# Mutations in a nanobody directed at a beta/gamma crystallin domain protein

A phenylalanine on a strand of the target, together with tyrosines and a leucine from a nearby loop, gave the binding site an aromatic, hydrophobic patch. The target was a Streptomyces killer toxin-like beta/gamma crystallin domain-containing protein from Streptosporangiales, and the binder was a 114-residue nanobody. All structures were modeled, so each binding effect is a prediction and not a measurement.

Target sequence: MALAAGAVVGVTTTANAAGTSPSTWGCYAQWWDTAFAGKCSKATQAIWPVYLYGDCAFELDLELGSYSLPKGYSGTFASSECTISVNQAYLLFS

Starting nanobody: QVQLQESGGGLVQAGGSLRLSCAASGSISSDDPMGWYRQAPGKQREFVAISTNGWTQEAGSVKGRFTISRDNAKNTVYLQMNSLEPEDTAVYYCNVFKDGKLYWGQGTQVTVSA

The predicted pose of the binder on its target:
């Protein structure tokens, strides 16, 4: 079967983030070439407010928010994109 | 690979209501956030509402007037817009975030006359 040594080669994932911010209360930011997102992996407490910032190359930073997250939240709660590329992304809680 | 089609925009008098719909084609799951954004002439695109895996939130500026809902079986997200004001006039965009990429619809015009 063609699935021998090359089976997984047929799946080229492009989902790897270019970077990930430190986690606070289980929540963090990730970014790719042009997109950035706020995510949590089981938020350890209820959190409000949460803002997602994207440091965009050659343009003003983007701010999204505010968000209110329940304790235990898992998943992506915010996302946006820069026009050219993302230098980094991070969360702020005030 | 993901295509979004918005509908339901139009002209409405202040105090009126509209319901926007956005159907996604392609492979998405309830974990892939779908949301609504809007952009008025000369302004930056503004967050309106988001739905992810049963969690929803609307922006403070539309608090109590707009409600996002989602039908995962139809890969469709809705925006119920009540008590519309002229300041709500904008092009409304649907999006979905999947695998590190944002996919946007072409937008639907909402115009609220005084």
């Amino acid at each position: 079967m063609a699935l021998a040594a090359g089976a997984v080669v047929g799946v080229t994932t492009t989902a790897n983030a270019a970077g990930t911010s430190p986690s606070t209360w289980g929540c963090y930011a990730q970014w790719w070439d042009t997109a950035f997102a706020g995510k949590c992996s089981k938020a350890t407490q209820a959190i409000w407010p949460v803002y997602l910032y994207g440091d965009c190359a050659f343009e003003l930073d983007l701010e999204l928010g505010s968000y209110s997250l329940p304790k235990g939240y898992s998943g992506t709660f915010a996302s946006s994109e820069c026009t050219i590329s993302v230098n980094q992304a991070y969360l702020l809680f005030s | 690979q993901v295509q979004l089609q918005e509908s339901g925009g139009g002209l409405v008098q202040a105090g009126g209501s509209l319901r926007l719909s956005c159907a996604a084609s392609g492979s998405i799951s309830s974990d892939d956030p779908m949301g609504w954004y809007r952009q008025a002439p000369g302004k930056q695109r503004e967050f309106v509402a988001i739905s992810t895996n049963g969690w929803t939130q609307e922006a403070g500026s539309v608090k109590g007037r707009f409600t996002i809902s989602r039908d995962n079986a139809k890969n469709t997200v809705y925006l119920q817009m009540n008590s519309l004001e002229p300041e709500d006039t904008a092009v409304y965009y649907c999006n979905v975030f999947k695998d590190g990429k944002l996919y946007w619809g072409q937008g639907t015009q909402v115009t609220v006359s005084a």

Residues were numbered sequentially along each chain, not by an antibody scheme. Initially, binder I50 and W55 in CDR2 lay against target F77, while F97 and L102 in CDR3 covered the surface from target W32 to E81. Framework residues Y37, F47 and W104 also met the target. Each variant was built on the best design so far, called the parent sequence.

1. Introducing G100E was predicted to lower binding. The CDR3 glycine had only grazed target W32 and A35, whereas glutamate packed against W32 and hydrogen-bonded to it. However, binder T52 lost its hydrogen bond to the target T76 backbone and binder L102 lost its packing on target S79, which may have outweighed the gain.

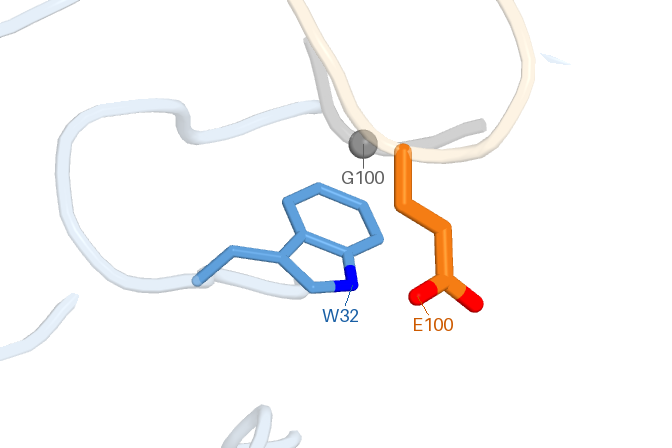
G100E beside target W32, with the old side chain in gray, the new one in orange and the target in blue. Each close-up shows one of several predicted models, with close polar atoms joined by dashes; only those that persist from model to model count as bonds in the text.

2. Carrying T52G, the modeled complex appeared less stable than that of the parent sequence. The CDR2 threonine had hydrogen-bonded to the backbone of target T76. The variant could not be placed reliably, but removing the side chain plausibly cost that contact and made the loop more flexible.

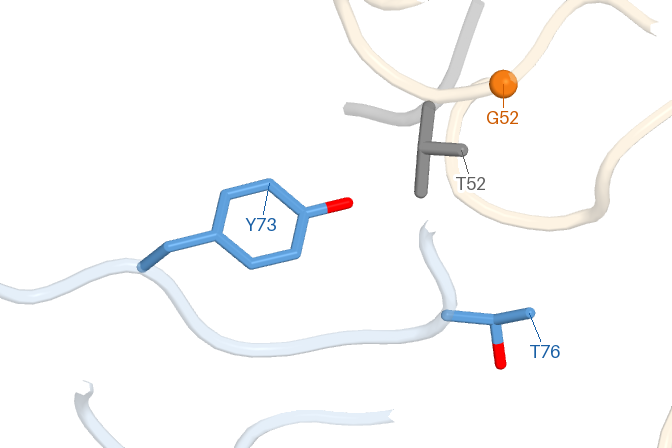
T52G with target Y73 and T76.

3. Following T52I and F97A, the nanobody was predicted to bind far more weakly, and its pose was uncertain. Isoleucine lacked the hydroxyl of T52, and alanine lacked the ring that had covered target W32, A37, T76 and S79. Losing the ring was a likely cause, although neither mutation was tested alone.

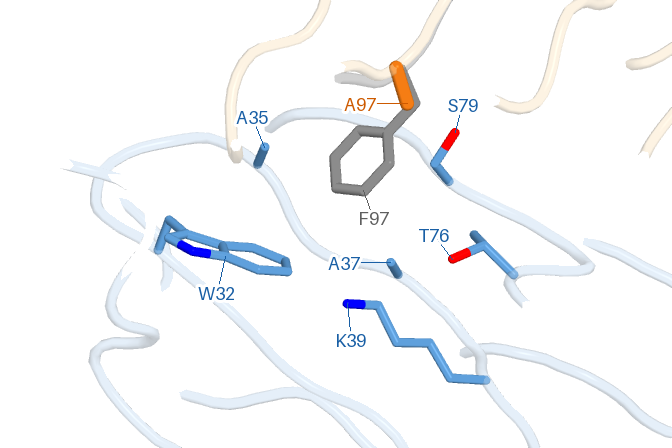
F97A laid onto the earlier design's pose, near target W32, A37, T76 and S79.

4. Engineered into the parent sequence, L102K greatly loosened predicted binding. Leucine had lain along target strand residues S79, S80 and E81. Lysine might have paired with E81, but no dependable pose emerged, suggesting that nonpolar packing mattered more here than complementary charge.

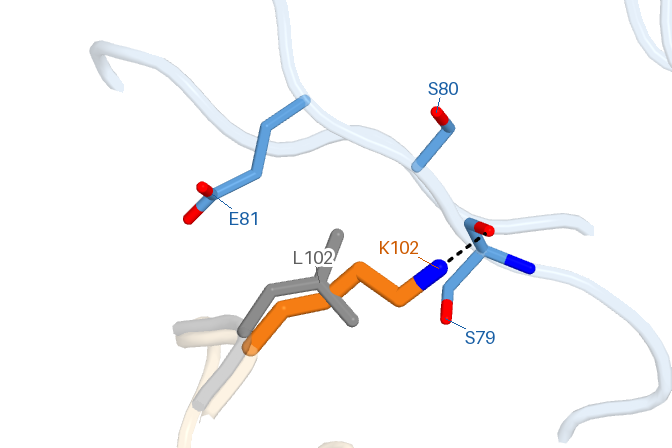
L102K with target S79, S80 and E81.

5. Introducing I50L was predicted to lower binding. Isoleucine had rested against target F77, while leucine's position was unresolved. Because the two are equal in size and similarly hydrophobic, the loss probably reflected their different branching.

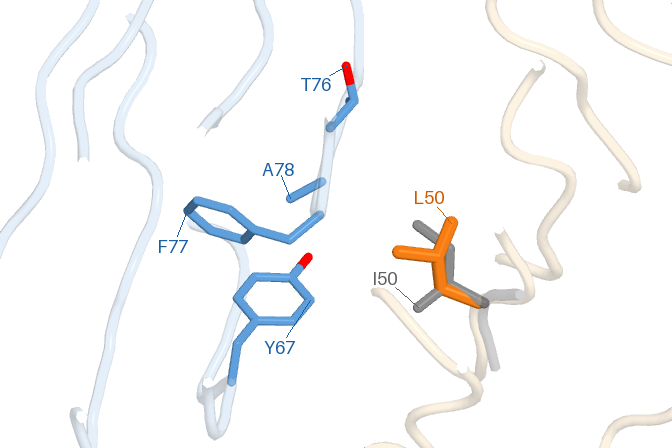
I50L near target Y67, T76, F77 and A78.

6. Carrying L102M, the modeled complex appeared more stable, and this variant became the parent sequence. Methionine met target S79, S80 and E81, as leucine had. Its flexible, unbranched chain may have followed the strand more closely without bringing the charge of lysine.

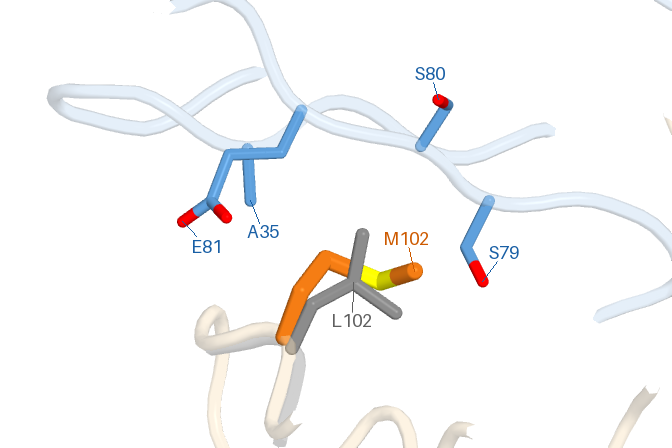
L102M with target A35, S79, S80 and E81.

7. Following S29D and T52V, the nanobody was predicted to bind more strongly, and both mutations were kept. Position 29 in CDR1 had no stable target contact before or after. Valine kept threonine's branched shape but gave up the hydrogen bond, only brushing target Y73 and T76. That bond was evidently dispensable, but the contacts did not explain the gain or assign it to either mutation.

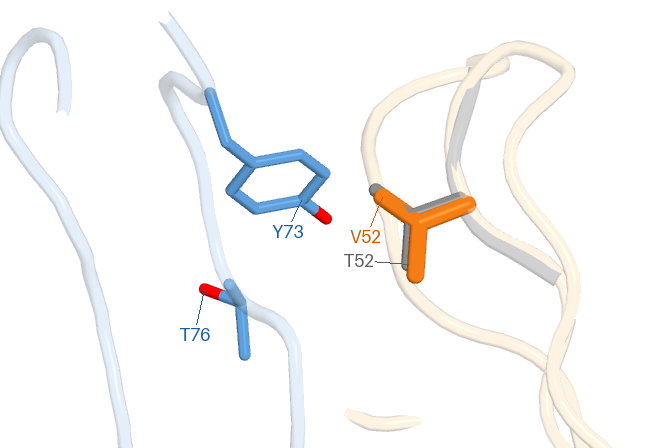
T52V with target Y73 and T76.

8. Engineered into the parent sequence, V52L and G100S greatly loosened predicted binding and left no reliable pose. Binder V52 had lightly touched target Y73 and T76, as binder G100 had touched target W32 and A35. Both mutations added bulk near the target, and either could have crowded the interface.

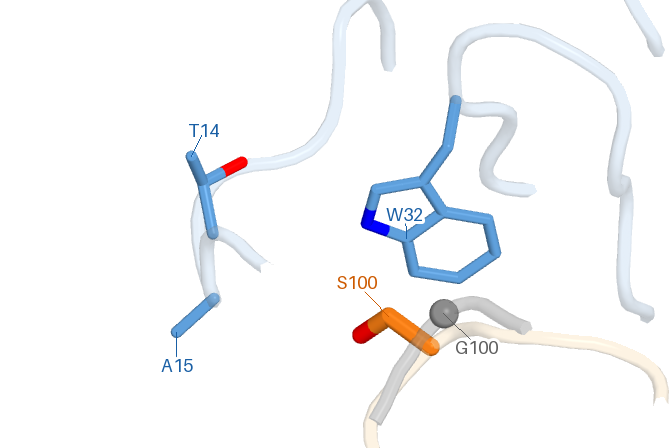
G100S near target T14, A15 and W32.

9. Introducing P33A was predicted to raise binding, and the mutation was carried forward. The CDR1 proline had packed against target T76, which alanine scarcely reached. A smaller side chain or a less constrained backbone may have let the surrounding interface settle better.

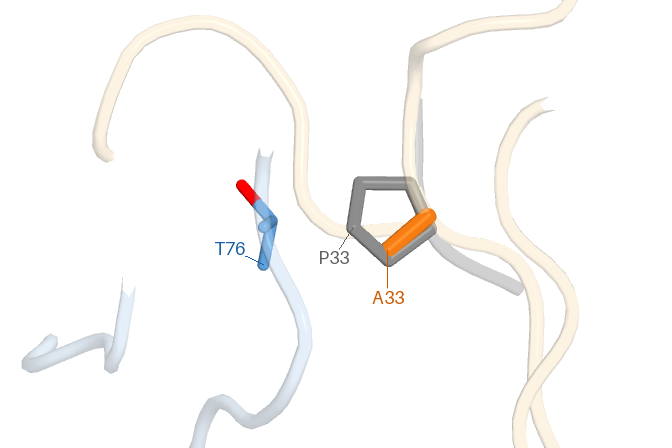
P33A beside target T76.

10. Carrying W55R and Q57F, the modeled complex appeared far less stable, with no trustworthy pose. Tryptophan had covered target L69, Y73 and F77, while glutamine had packed on target Y67 and hydrogen-bonded to the backbone of S66 and S68. Either change could have been responsible, since arginine brought charge to a hydrophobic patch and phenylalanine's side chain could not form those bonds.

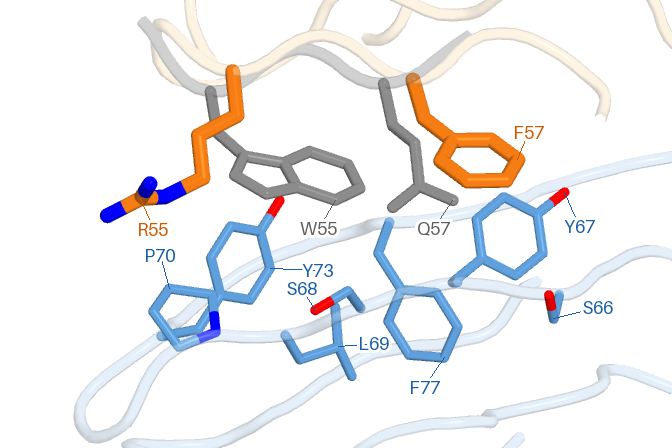
W55R and Q57F with target S66 through P70, Y73 and F77.

11. Following T56S, the nanobody was predicted to bind about as strongly as before, and the parent sequence was retained. Neither residue made a lasting target contact, consistent with this CDR2 position tolerating the loss of a methyl group.

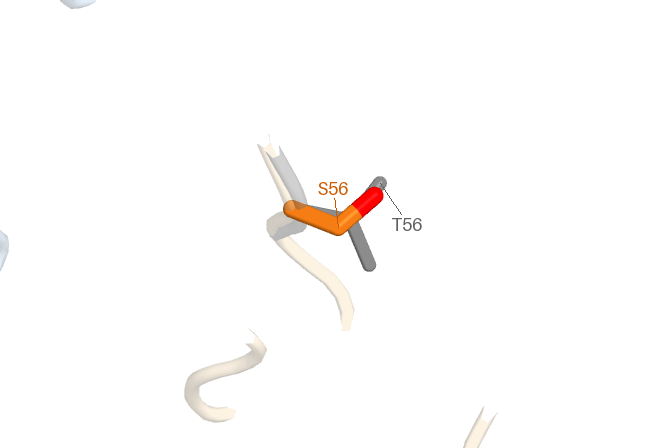
T56S, with no target residue close enough to be drawn.

12. Engineered into the parent sequence, G54S and N95T tightened predicted binding, and both were kept. Position 54 in CDR2 had no consistent target contact in either form, and position 95 in CDR3 lost a marginal one with target S79. The contacts did not account for the gain, which may have come from an effect of either mutation on loop shape.

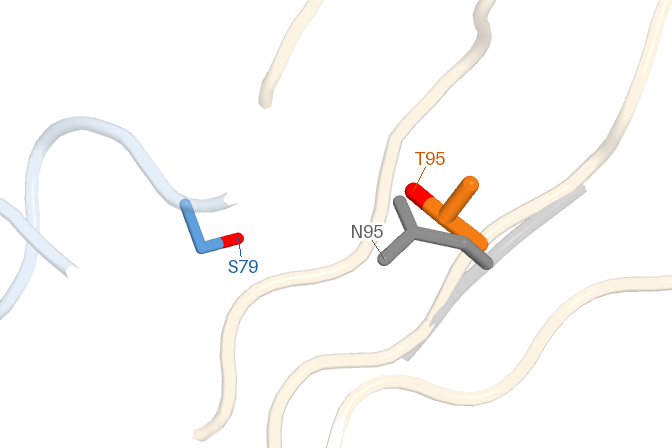
N95T near target S79.

13. Introducing Q57L and D99L was predicted to lower binding sharply. Binder L57 gave up the backbone hydrogen bonds to target S66 and S68 and shifted from Y67 to L69, Y73 and F77. Binder W55 in turn lost its packing on target L69 and F77, while position 99 still only skimmed target T14 and A15. The CDR2 rearrangement seemed the likelier cause, although the mutations were not separated.

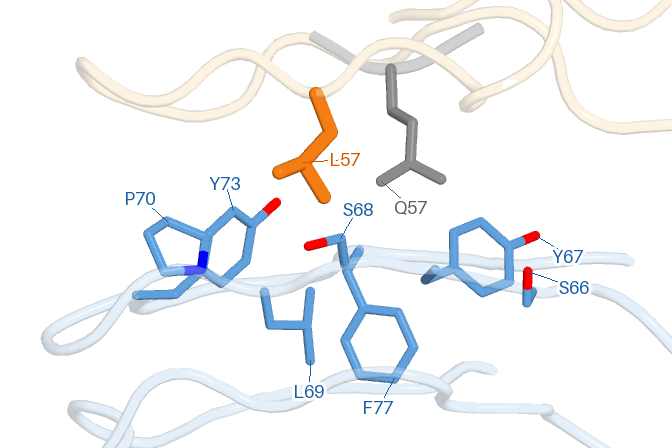
Q57L with target S66 through P70, Y73 and F77.

14. Carrying V52Y, the modeled complex appeared far less stable than that of the parent sequence. Tyrosine packed against target G75 and T76, replacing valine's faint contact with Y73 and T76. The added contact did not explain the loss, but the ring may have been too large to fit without strain.

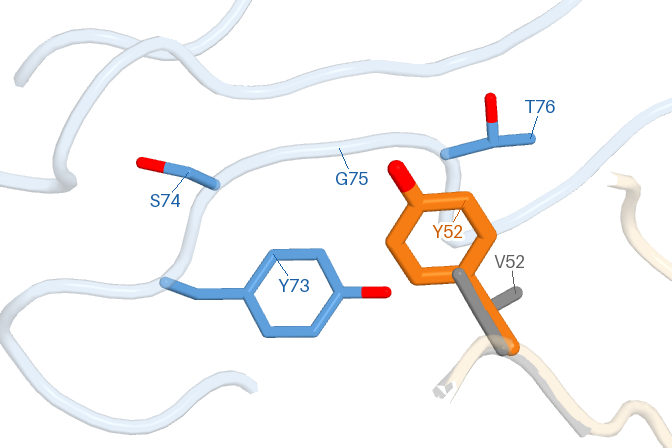
V52Y beside target Y73, S74, G75 and T76.

15. Following F97R, the nanobody was predicted to bind far more weakly. Phenylalanine had sat against target W32, A37 and S79, and arginine found no well-defined placement. This largely nonpolar surface probably could not compensate for burying a charge.

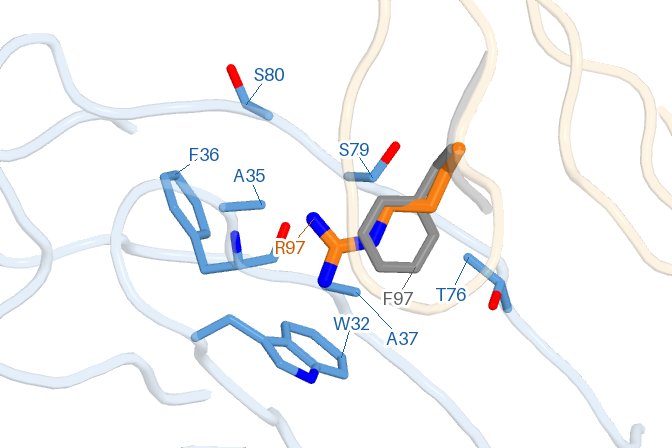
F97R laid onto the earlier design's pose, near target W32, A37 and S79.

16. Engineered into the parent sequence, A33I and D99N greatly loosened predicted binding. Isoleucine pressed against target T76, F77 and A78, while binder N99 kept only a slight contact with target A15. Binder I50 and F97 gained packing on target Y67 and T76, respectively, but binder Q57 lost its hydrogen bond to the target S66 backbone. Bulk at position 33 may have shifted the interface, though the charge lost at position 99 could also have mattered.

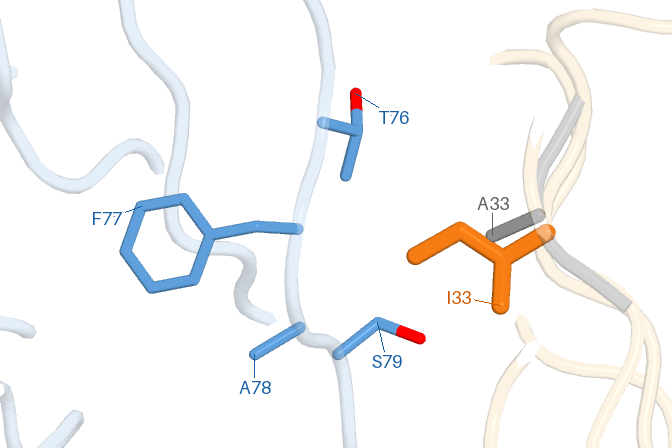
A33I with target T76, F77, A78 and S79.

17. Introducing F97I was predicted to lower binding sharply, and the pose was again uncertain. Isoleucine was hydrophobic but lacked the flat ring that had met target W32, A37 and S79. Together with the alanine and arginine variants, this suggested a need for phenylalanine's reach and aromatic shape.

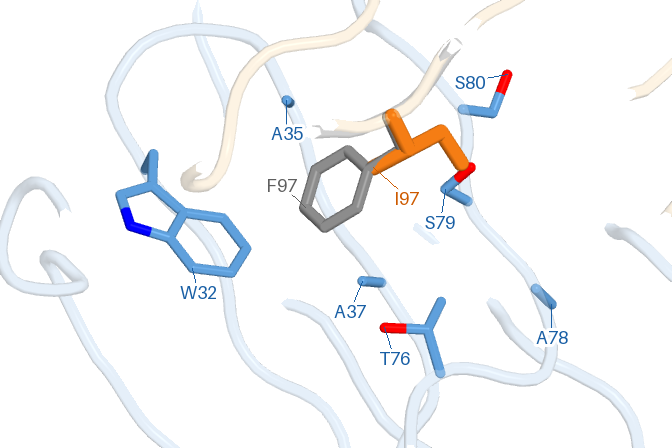
F97I laid onto the earlier design's pose, near target W32, A37 and S79.

The best design was variant 12, which carried S29D, P33A, T52V, G54S, N95T and L102M. It was predicted to bind far better than the starting nanobody, and its interface was modeled with confidence.

Final sequence: QVQLQESGGGLVQAGGSLRLSCAASGSIDSDDAMGWYRQAPGKQREFVAISVNSWTQEAGSVKGRFTISRDNAKNTVYLQMNSLEPEDTAVYYCTVFKDGKMYWGQGTQVTVSA

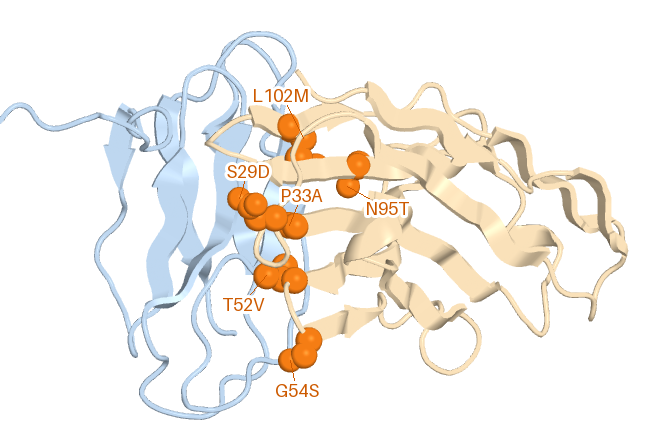
The final complex, with the target in pale blue, the binder in pale orange and the side chains that differ from the start as orange spheres.

The predictions favored a binder with aromatic rings at two positions: W55 against target L69, P70, Y73 and F77, and F97 against target W32, A37 and S79. They also favored isoleucine at 50 against target F77, glutamine at 57 to hydrogen-bond with the target S66 and S68 backbone, and a flexible, uncharged methionine at 102 along target S79 to E81. Framework residues, which were never varied, completed the interface: Y37 met target L64 and the S79 backbone, F47 met target Y67, and W104 hydrogen-bonded to target E81.

At the margins, the predictions favored compact binder residues, namely alanine at 33, valine at 52 and glycine at 100. They disfavored positive charge at 97 or 102, loss of the ring at 97, leucine at 50, and glycine or tyrosine at 52. Paired mutations also argued, less directly, against arginine at 55, hydrophobic residues at 57 and bulk at 33. Extra contact at the margins was a poor guide to predicted binding, particularly when it came with the loss of a hydrogen bond elsewhere.